# A minibinder against a nuclear transport factor 2 family protein

The target is a bacterial protein of the nuclear transport factor 2 family.

Target sequence: MKYLFLVSVMTFWFTANSQNPDKAEEKTAVENALRDYIEGWYKGDTLRMDRSLHDDLVKRIPIQDSTDLGIKMIMVPKSRMVELTGKGGGESPDAEYQIFVDDIKKDIATARVLSLEYLDYLHLVKTNEGWQIVNILFRSR

The site combines hydrophobic strand residues, including Ile61, Ile74 and Phe138, with Trp41, Met81 and Leu84 from the target's helices. It also carries charged side chains, among them Lys59, Arg80, Lys87 and Glu117.

The binder is a helical miniprotein of 66 residues that meets this site mainly through helix 2, with further contacts from helix 1 and the C-terminal loop.

Starting sequence: PDPLEDFVERNYPDANIRMMLFALIDYLREHSDDDGLDDRLESIARSALEAGEPEAAIEAFTELIN

Computed backbone of the complex, before any changes:
């Protein structure tokens, strides 16, 4: 009698653990990395900025040539982003933004951070240190 | 010490305008042989503030790329 009861409990426990919680947890973890990035920027918080960014992060800023002959790409590496964050950061610690996690596949993700006047298109990777941003394409709206 | 970046840090409170100006300064310093570049950029940034048009500094720095 007690052996049959133990088997039923173990089977039910396995089935219950295979559902949506893992996906919701990954989405929350990606959102938290994005909050570290954007709130780090607006609050001048270099520790949040630093941990949100992969060491190979490049922020790319396309600049339209006034002659319309091409686009120049300004590239800002992680070390410069962290330095600039420490130079007083954002204009307001209460700046408004919206985060969208558009897709998560295993250890990569794509997302957006939108403010009133600017937008970031971002790619993230999951590392041993958590989700980190590896690519940002940034421009005015 | 960096007088140009100190000027921008102290006088441009909008974080995204500062991001653009610092990025443009970095690019122009790397791609320009103008010995007076920093003084020229500071003069432009000062004039944009005096006109009440801080985003005009972004446009003017961008014109120097071309």
């Amino acid at each position: 009698m007690k052996y049959l009861f133990l088997v039923s409990v173990m089977t039910f426990w396995f089935t219950a653990n295979s559902q949506n919680p893992d996906k919701a947890e990954e989405k929350t973890a990606v959102e938290n990395a994005l909050r570290d990035y954007i709130e780090g920027w607006y609050k001048g918080d270099t520790l949040r900025m630093d941990r949100s960014l992969h060491d190979d992060l490049v922020k790319r800023i396309p600049i339209q040539d006034s002659t319309d002959l091409g686009i120049k790409m300004i590239m800002v590496p992680k070390s410069r982003m962290v330095e600039l964050t420490g130079k007083g950061g954002g204009e307001s610690p209460d700046a408004e933004y919206q985060i969208f996690v558009d897709d998560i596949k295993k250890d990569i993700a794509t997302a957006r951070v939108l403010s009133l006047e600017y937008l970031d298109y971002l790619h993230l990777v999951k590392t041993n240190e958590g989700w980190q941003i590896v690519n940002i394409l940034f421009r005015s709206r | 010490p960096d007088p140009l970046e100190d000027f921008v840090e102290r006088n441009y409170p909008d974080a995204n305008i500062r991001m653009m100006l610092f990025a443009l300064i970095d690019y122009l310093r790397e791609h320009s042989d103008d010995d007076g570049l920093d003084d020229r950029l500071e003069s432009i940034a000062r004039s944009a503030l005096e006109a009440g048009e801080p985003e005009a500094a972004i446009e003017a720095f961008t014109e120097l790329i071309n």

All structures and binding effects described here come from computation, not measurement. Each step makes one substitution in the parent, meaning the best design so far.

## Helix 2 and the loop leading into it

When D14Y is applied in the loop before helix 2, binding should stay about the same. Neither Asp14 nor Tyr14 makes a steady contact with the target. Nearby, the backbone of binder Asn16 gains a hydrogen bond to target Tyr118, while its bond to target Tyr42 is lost and some packing shifts. The added ring finds no partner, and the starting design remains the parent.

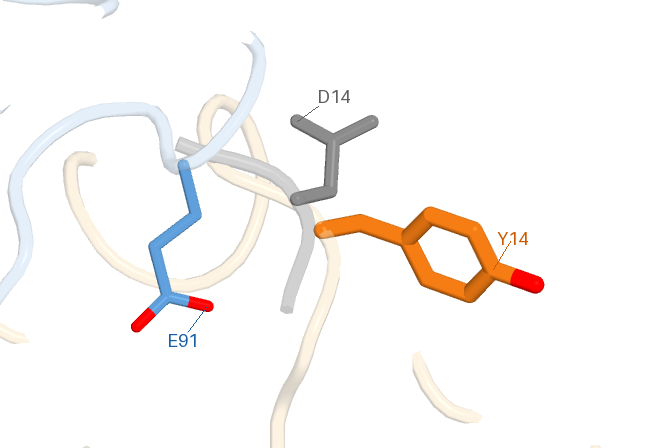
D14Y near target Glu91, with the old side chain in gray, the new one in orange and target residues in blue. The close-ups each come from a single predicted structure, whose polar contacts are dashed; the discussion ignores those that don't recur across predictions.

Our calculations indicate that M19F, in helix 2, favors complex formation. Met19 lies against target Trp41, Lys59, Met81 and Phe138. Phe19 keeps these partners and also reaches target Ile61 and Leu84. A broad, rigid ring probably fills this largely hydrophobic pocket more completely than a thin, flexible methionine. The M19F design becomes the parent.

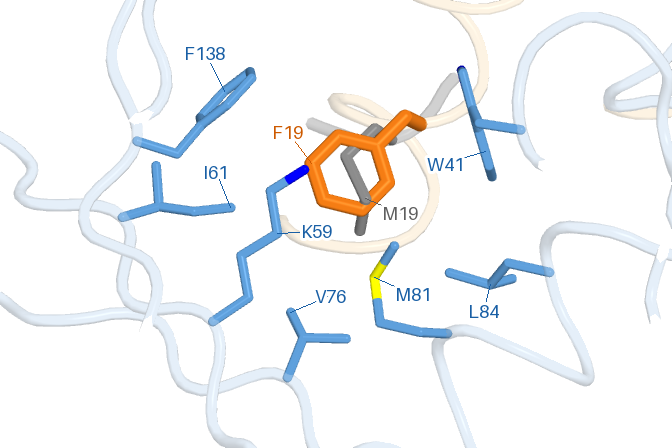
M19F among target Trp41, Lys59, Ile61, Val76, Met81, Leu84 and Phe138.

F22L, one helical turn along, is predicted to have little effect on binding. Phe22 rests on target Leu84 and Lys87, whereas Leu22 only grazes Arg80 and Leu84. Other contacts come and go, and a new salt bridge from binder Glu9 to target Lys87 may help offset the lost packing. The parent keeps Phe22.

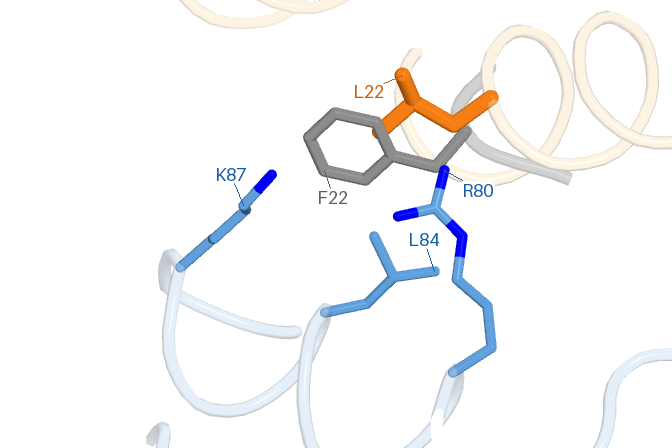
F22L beside target Arg80, Leu84 and Lys87.

The F19D variant is predicted to bind far worse and is dropped. Phe19 sits among target Trp41, Ile61, Leu84 and Phe138, but with Asp19 the binder cannot be placed reliably, so there are no new contacts to read. The likely cost is losing the ring while forcing a charge out of water, even with target Lys59 nearby.

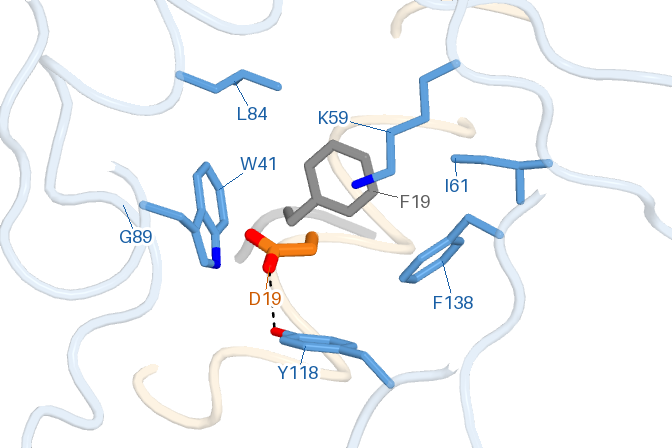
F19D with target Trp41, Lys59, Ile61, Leu84 and Phe138.

## The flanks and center of the interface

E9D, in helix 1, leaves predicted affinity about level. Both Glu9 and Asp9 lean on target Lys87, so shortening the side chain by one methylene preserves the contact as well as the charge. Glu9 stays.

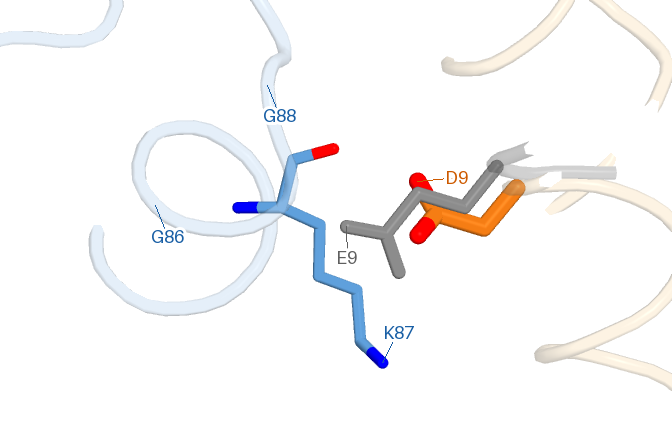
E9D near target Gly86, Lys87 and Gly88.

When N66H is applied at the binder's C terminus, binding should persist essentially unchanged. Asn66 lies against target Ser66, while His66 instead forms a hydrogen bond through its backbone to target Lys72. This looks like an even trade of peripheral contacts, and it is not carried forward.

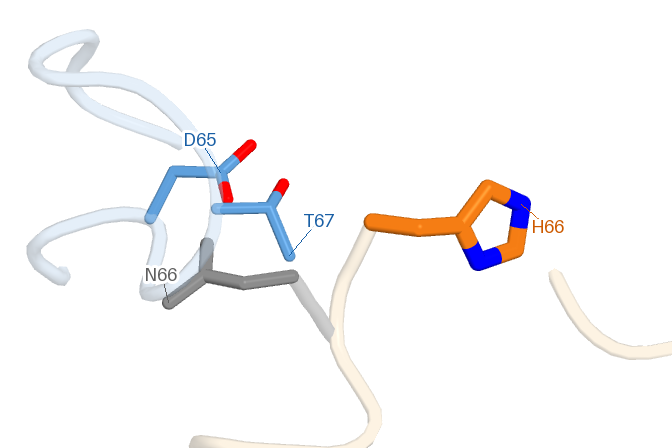
N66H near target Asp65 and Thr67, with the old binder laid onto the new pose.

The calculations indicate that F19V, back in helix 2, strongly disfavors complex formation. The packing of Phe19 gives way to a complex with no dependable arrangement. Valine is hydrophobic, but it is probably too short to span the pocket, and its β-branched shape suits helices poorly. Nonpolar character alone seems insufficient, and Phe19 stays.

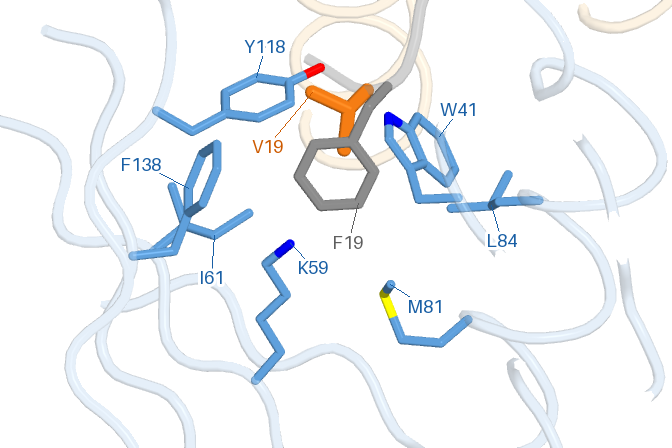
F19V with target Trp41, Lys59, Ile61, Met81, Leu84, Tyr118 and Phe138.

## The two ends of helix 2

A15S, at the start of the helix, is expected to make little difference to binding. Ala15 touches target Trp41 and Tyr42. Ser15 instead hydrogen-bonds to target Glu117, Tyr118 and the backbone of Gly90, while binder Met20 loses contact with target Phe138. New hydrogen bonds often merely replace bonds to water, which may explain the lack of gain. The parent keeps Ala15.

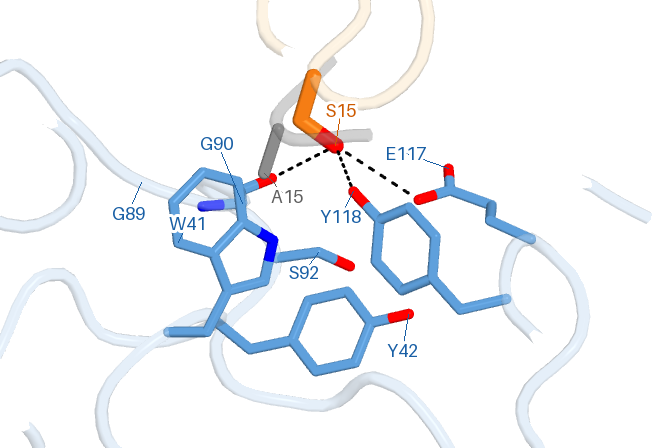
A15S with target Trp41, Tyr42, Gly90, Glu117 and Tyr118.

The N16G variant, at the next position, brings no clear predicted gain or loss. Asn16 hydrogen-bonds to target Tyr42 and sits against both Tyr42 and Tyr118, whereas Gly16 only brushes Tyr118. Binder Ala23 meanwhile gains contact with target Ile74. The asparagine apparently contributes little on balance, but it is retained.

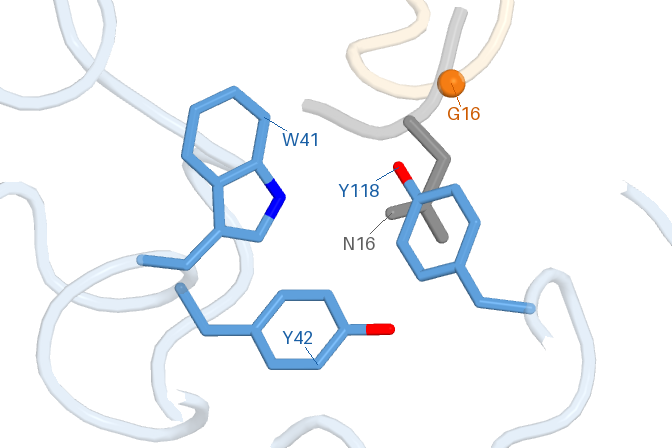
N16G beside target Trp41, Tyr42 and Tyr118.

D26S, toward the other end of the helix, gives a loss in predicted affinity. Asp26 forms a salt bridge with target Arg80. Ser26 still hydrogen-bonds to that arginine, and the backbone of binder Phe22 now does too. These neutral partners seem unable to replace a complementary charge, so Asp26 stays.

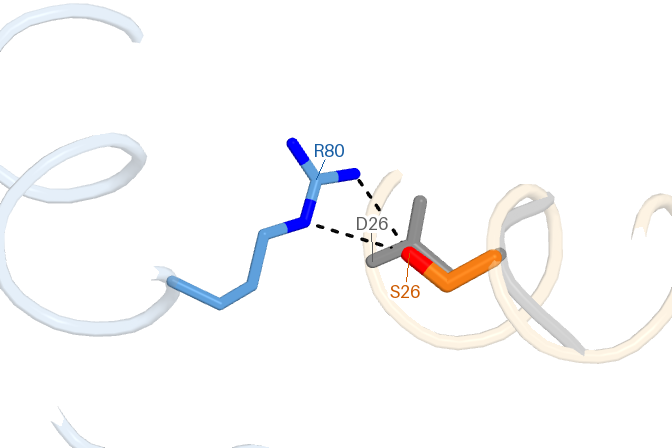
D26S beside target Arg80.

When N16Y is applied near the start of the helix, binding should remain much as it is. Tyr16 gives up the asparagine's hydrogen bond to target Tyr42 and spreads over target Glu117, Tyr118, Phe138 and Ser140. Covering this partly polar surface may only repay what is lost, and the parent is unchanged.

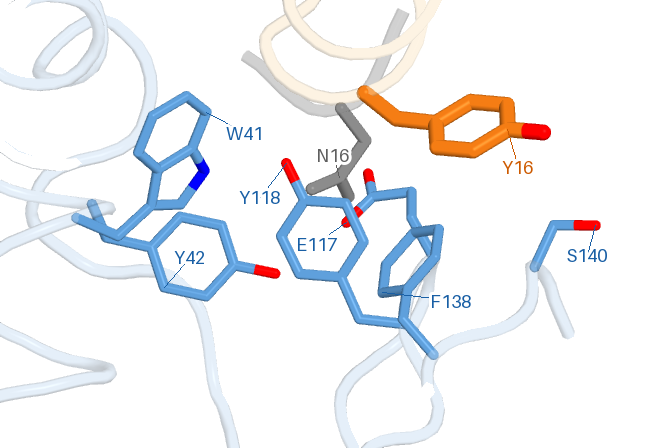
N16Y with target Tyr42, Glu117, Tyr118, Phe138 and Ser140.

## The C-terminal loop and the face of helix 2

Our calculations indicate that I65R, in the C-terminal loop, strongly disfavors complex formation. Ile65 nestles against target Ile63 and Lys72, while the Arg65 variant has no trustworthy modelled position. A plausible reading is that arginine spoils a nonpolar contact and brings a positive charge close to the lysine. Ile65 is kept.

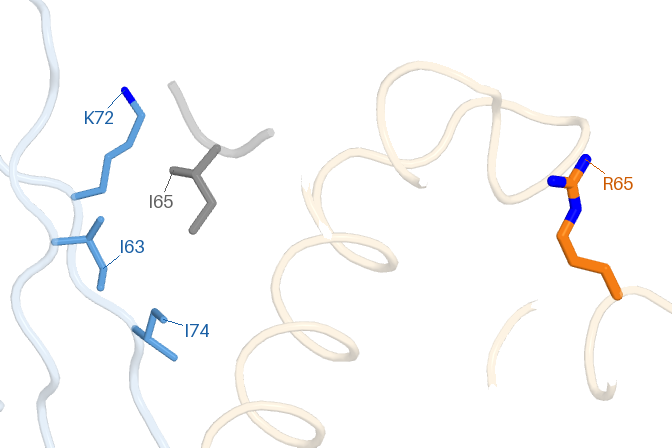
I65R near target Ile63, Lys72 and Ile74, with the variant laid onto the parent's pose.

F19L, in helix 2, is predicted to weaken binding. Leu19 still meets target Trp41 and Phe138 but loses Lys59, Ile61, Met81 and Leu84. Leucine is comfortable in helices, so the loss points to incomplete filling of the pocket. The parent retains Phe19.

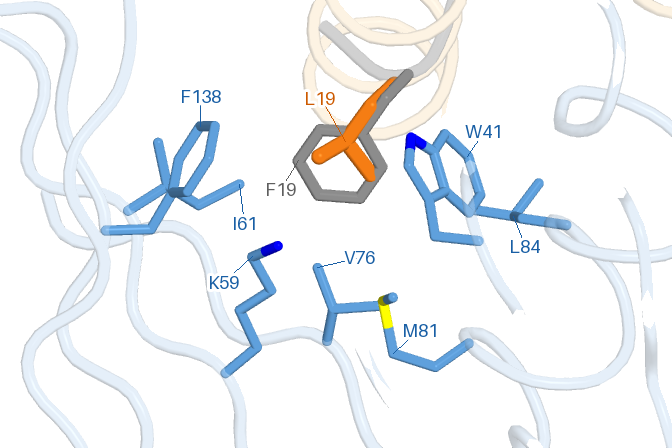
F19L among target Trp41, Lys59, Ile61, Val76, Met81, Leu84 and Phe138.

The N16W variant is computed to bind about as well as the parent and is set aside. Trp16 lies across target Glu117, Tyr118 and Ser140, leaving Tyr42 behind, and binder Ala15 and Met20 lose contact with target Trp41 and Phe138, respectively. With side chains from glycine to tryptophan faring alike, position 16 appears permissive.

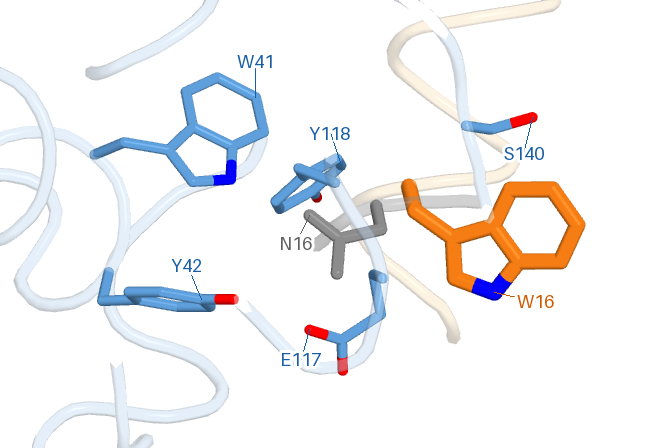
N16W with target Trp41, Tyr42, Glu117, Tyr118 and Ser140.

A23V, in the middle of helix 2, gives a gain in predicted affinity. Ala23 scarcely reaches target Ile61, Ile74 and Val76, whereas Val23 packs against each of them. Binder Asn16 also picks up contact with target Glu117. The added methyl groups probably close a gap over the hydrophobic strands, outweighing valine's lower preference for helices. The parent is now M19F/A23V.

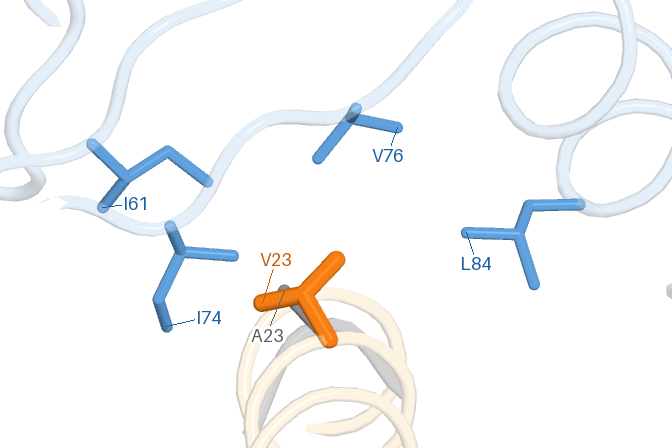
A23V facing target Ile61, Ile74, Val76 and Leu84.

When F19I is applied to this parent, binding should weaken. Of the ring's partners, Ile19 keeps only target Trp41 and Leu84, and binder Glu9 loses its packing against target Lys87. Isoleucine and leucine reach different parts of the pocket, but neither seems able to span it. Phe19 stays.

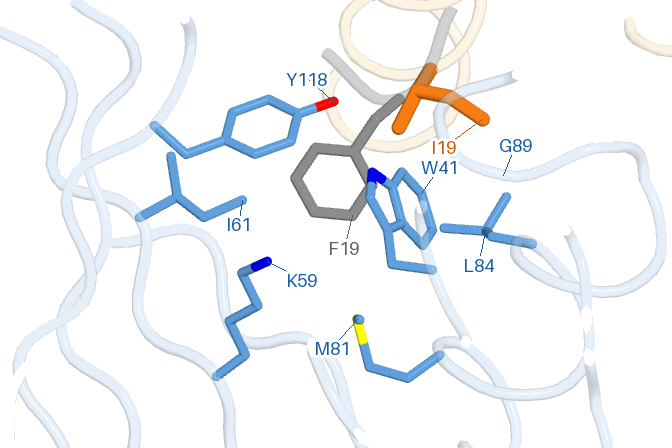
F19I with target Trp41, Lys59, Ile61, Met81 and Leu84.

## Contacts with the target's loop, helix and strands

The calculations indicate that N66V, at the C terminus, favors complex formation. In this parent, Asn66 touches target Asp65 and Ser66 and hydrogen-bonds to the serine. Val66 only skims target Ser66 and Lys72, so these contacts do not explain the improvement. The parent becomes M19F/A23V/N66V.

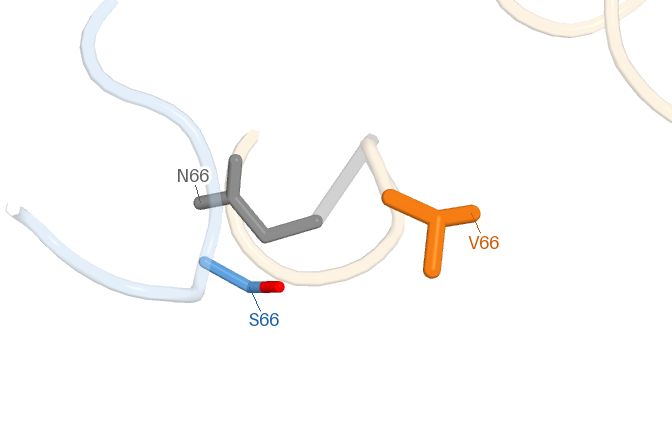
N66V near target Ser66, with the old binder laid onto the new pose.

E9D, tried again in helix 1 on this parent, is predicted to have no appreciable effect on binding. Glu9 now forms a salt bridge with target Lys87, which the shorter Asp9 hardly reaches. This ion pair seems to matter less than the one between binder Asp26 and target Arg80. Glu9 is retained.

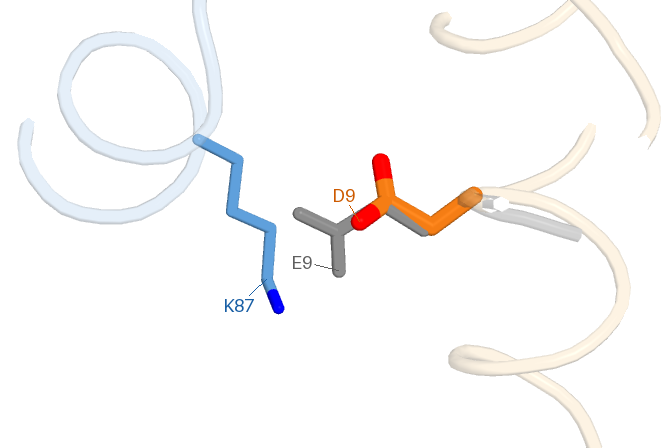
E9D beside target Lys87.

The V23G variant, in helix 2, is predicted to bind far worse and is dropped. Val23 covers target Ile61, Ile74 and Val76, but Gly23 keeps only a faint contact with Ile74. Binder Tyr27 gains packing against target Met73, while binder Glu9 loses its salt bridge to target Lys87. Glycine probably leaves a cavity and may loosen the helix. The order valine, alanine, glycine suggests that nonpolar bulk matters here.

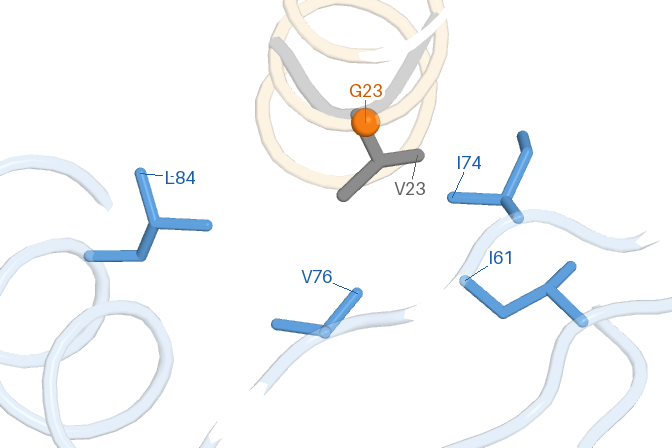
V23G facing target Ile61, Ile74, Val76 and Leu84.

## The interface as a whole

The best design is M19F/A23V/N66V. It is predicted to bind far better than the starting design, and its interface is modelled with confidence.

Final sequence: PDPLEDFVERNYPDANIRFMLFVLIDYLREHSDDDGLDDRLESIARSALEAGEPEAAIEAFTELIV

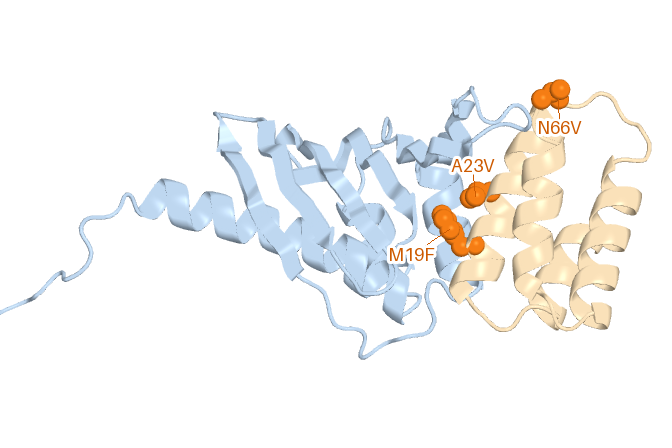
The final complex, with the target in pale blue, the binder in pale orange and the side chains from M19F/A23V/N66V as orange spheres.

The predictions favor a binder whose helix 2 presents closely fitting hydrophobic side chains. Phenylalanine is the best residue tried at position 19, in the pocket formed by target Trp41, Lys59, Ile61, Met81, Leu84 and Phe138. Valine is the best tried at position 23, over target Ile61, Ile74 and Val76. Around this core, they favor a negative charge at binder position 26 to pair with target Arg80, and nonpolar Ile65 against target Ile63 and Lys72. Valine is also preferred at position 66, for unclear reasons.

Binder positions 9, 14, 15, 16 and 22 tolerate the substitutions tried, with no predicted gain from added hydrogen bonds or aromatic surface. The changes to avoid, on these predictions, are an acidic or smaller aliphatic side chain at 19, a residue smaller than valine at 23, loss of the charge at 26, and arginine at 65.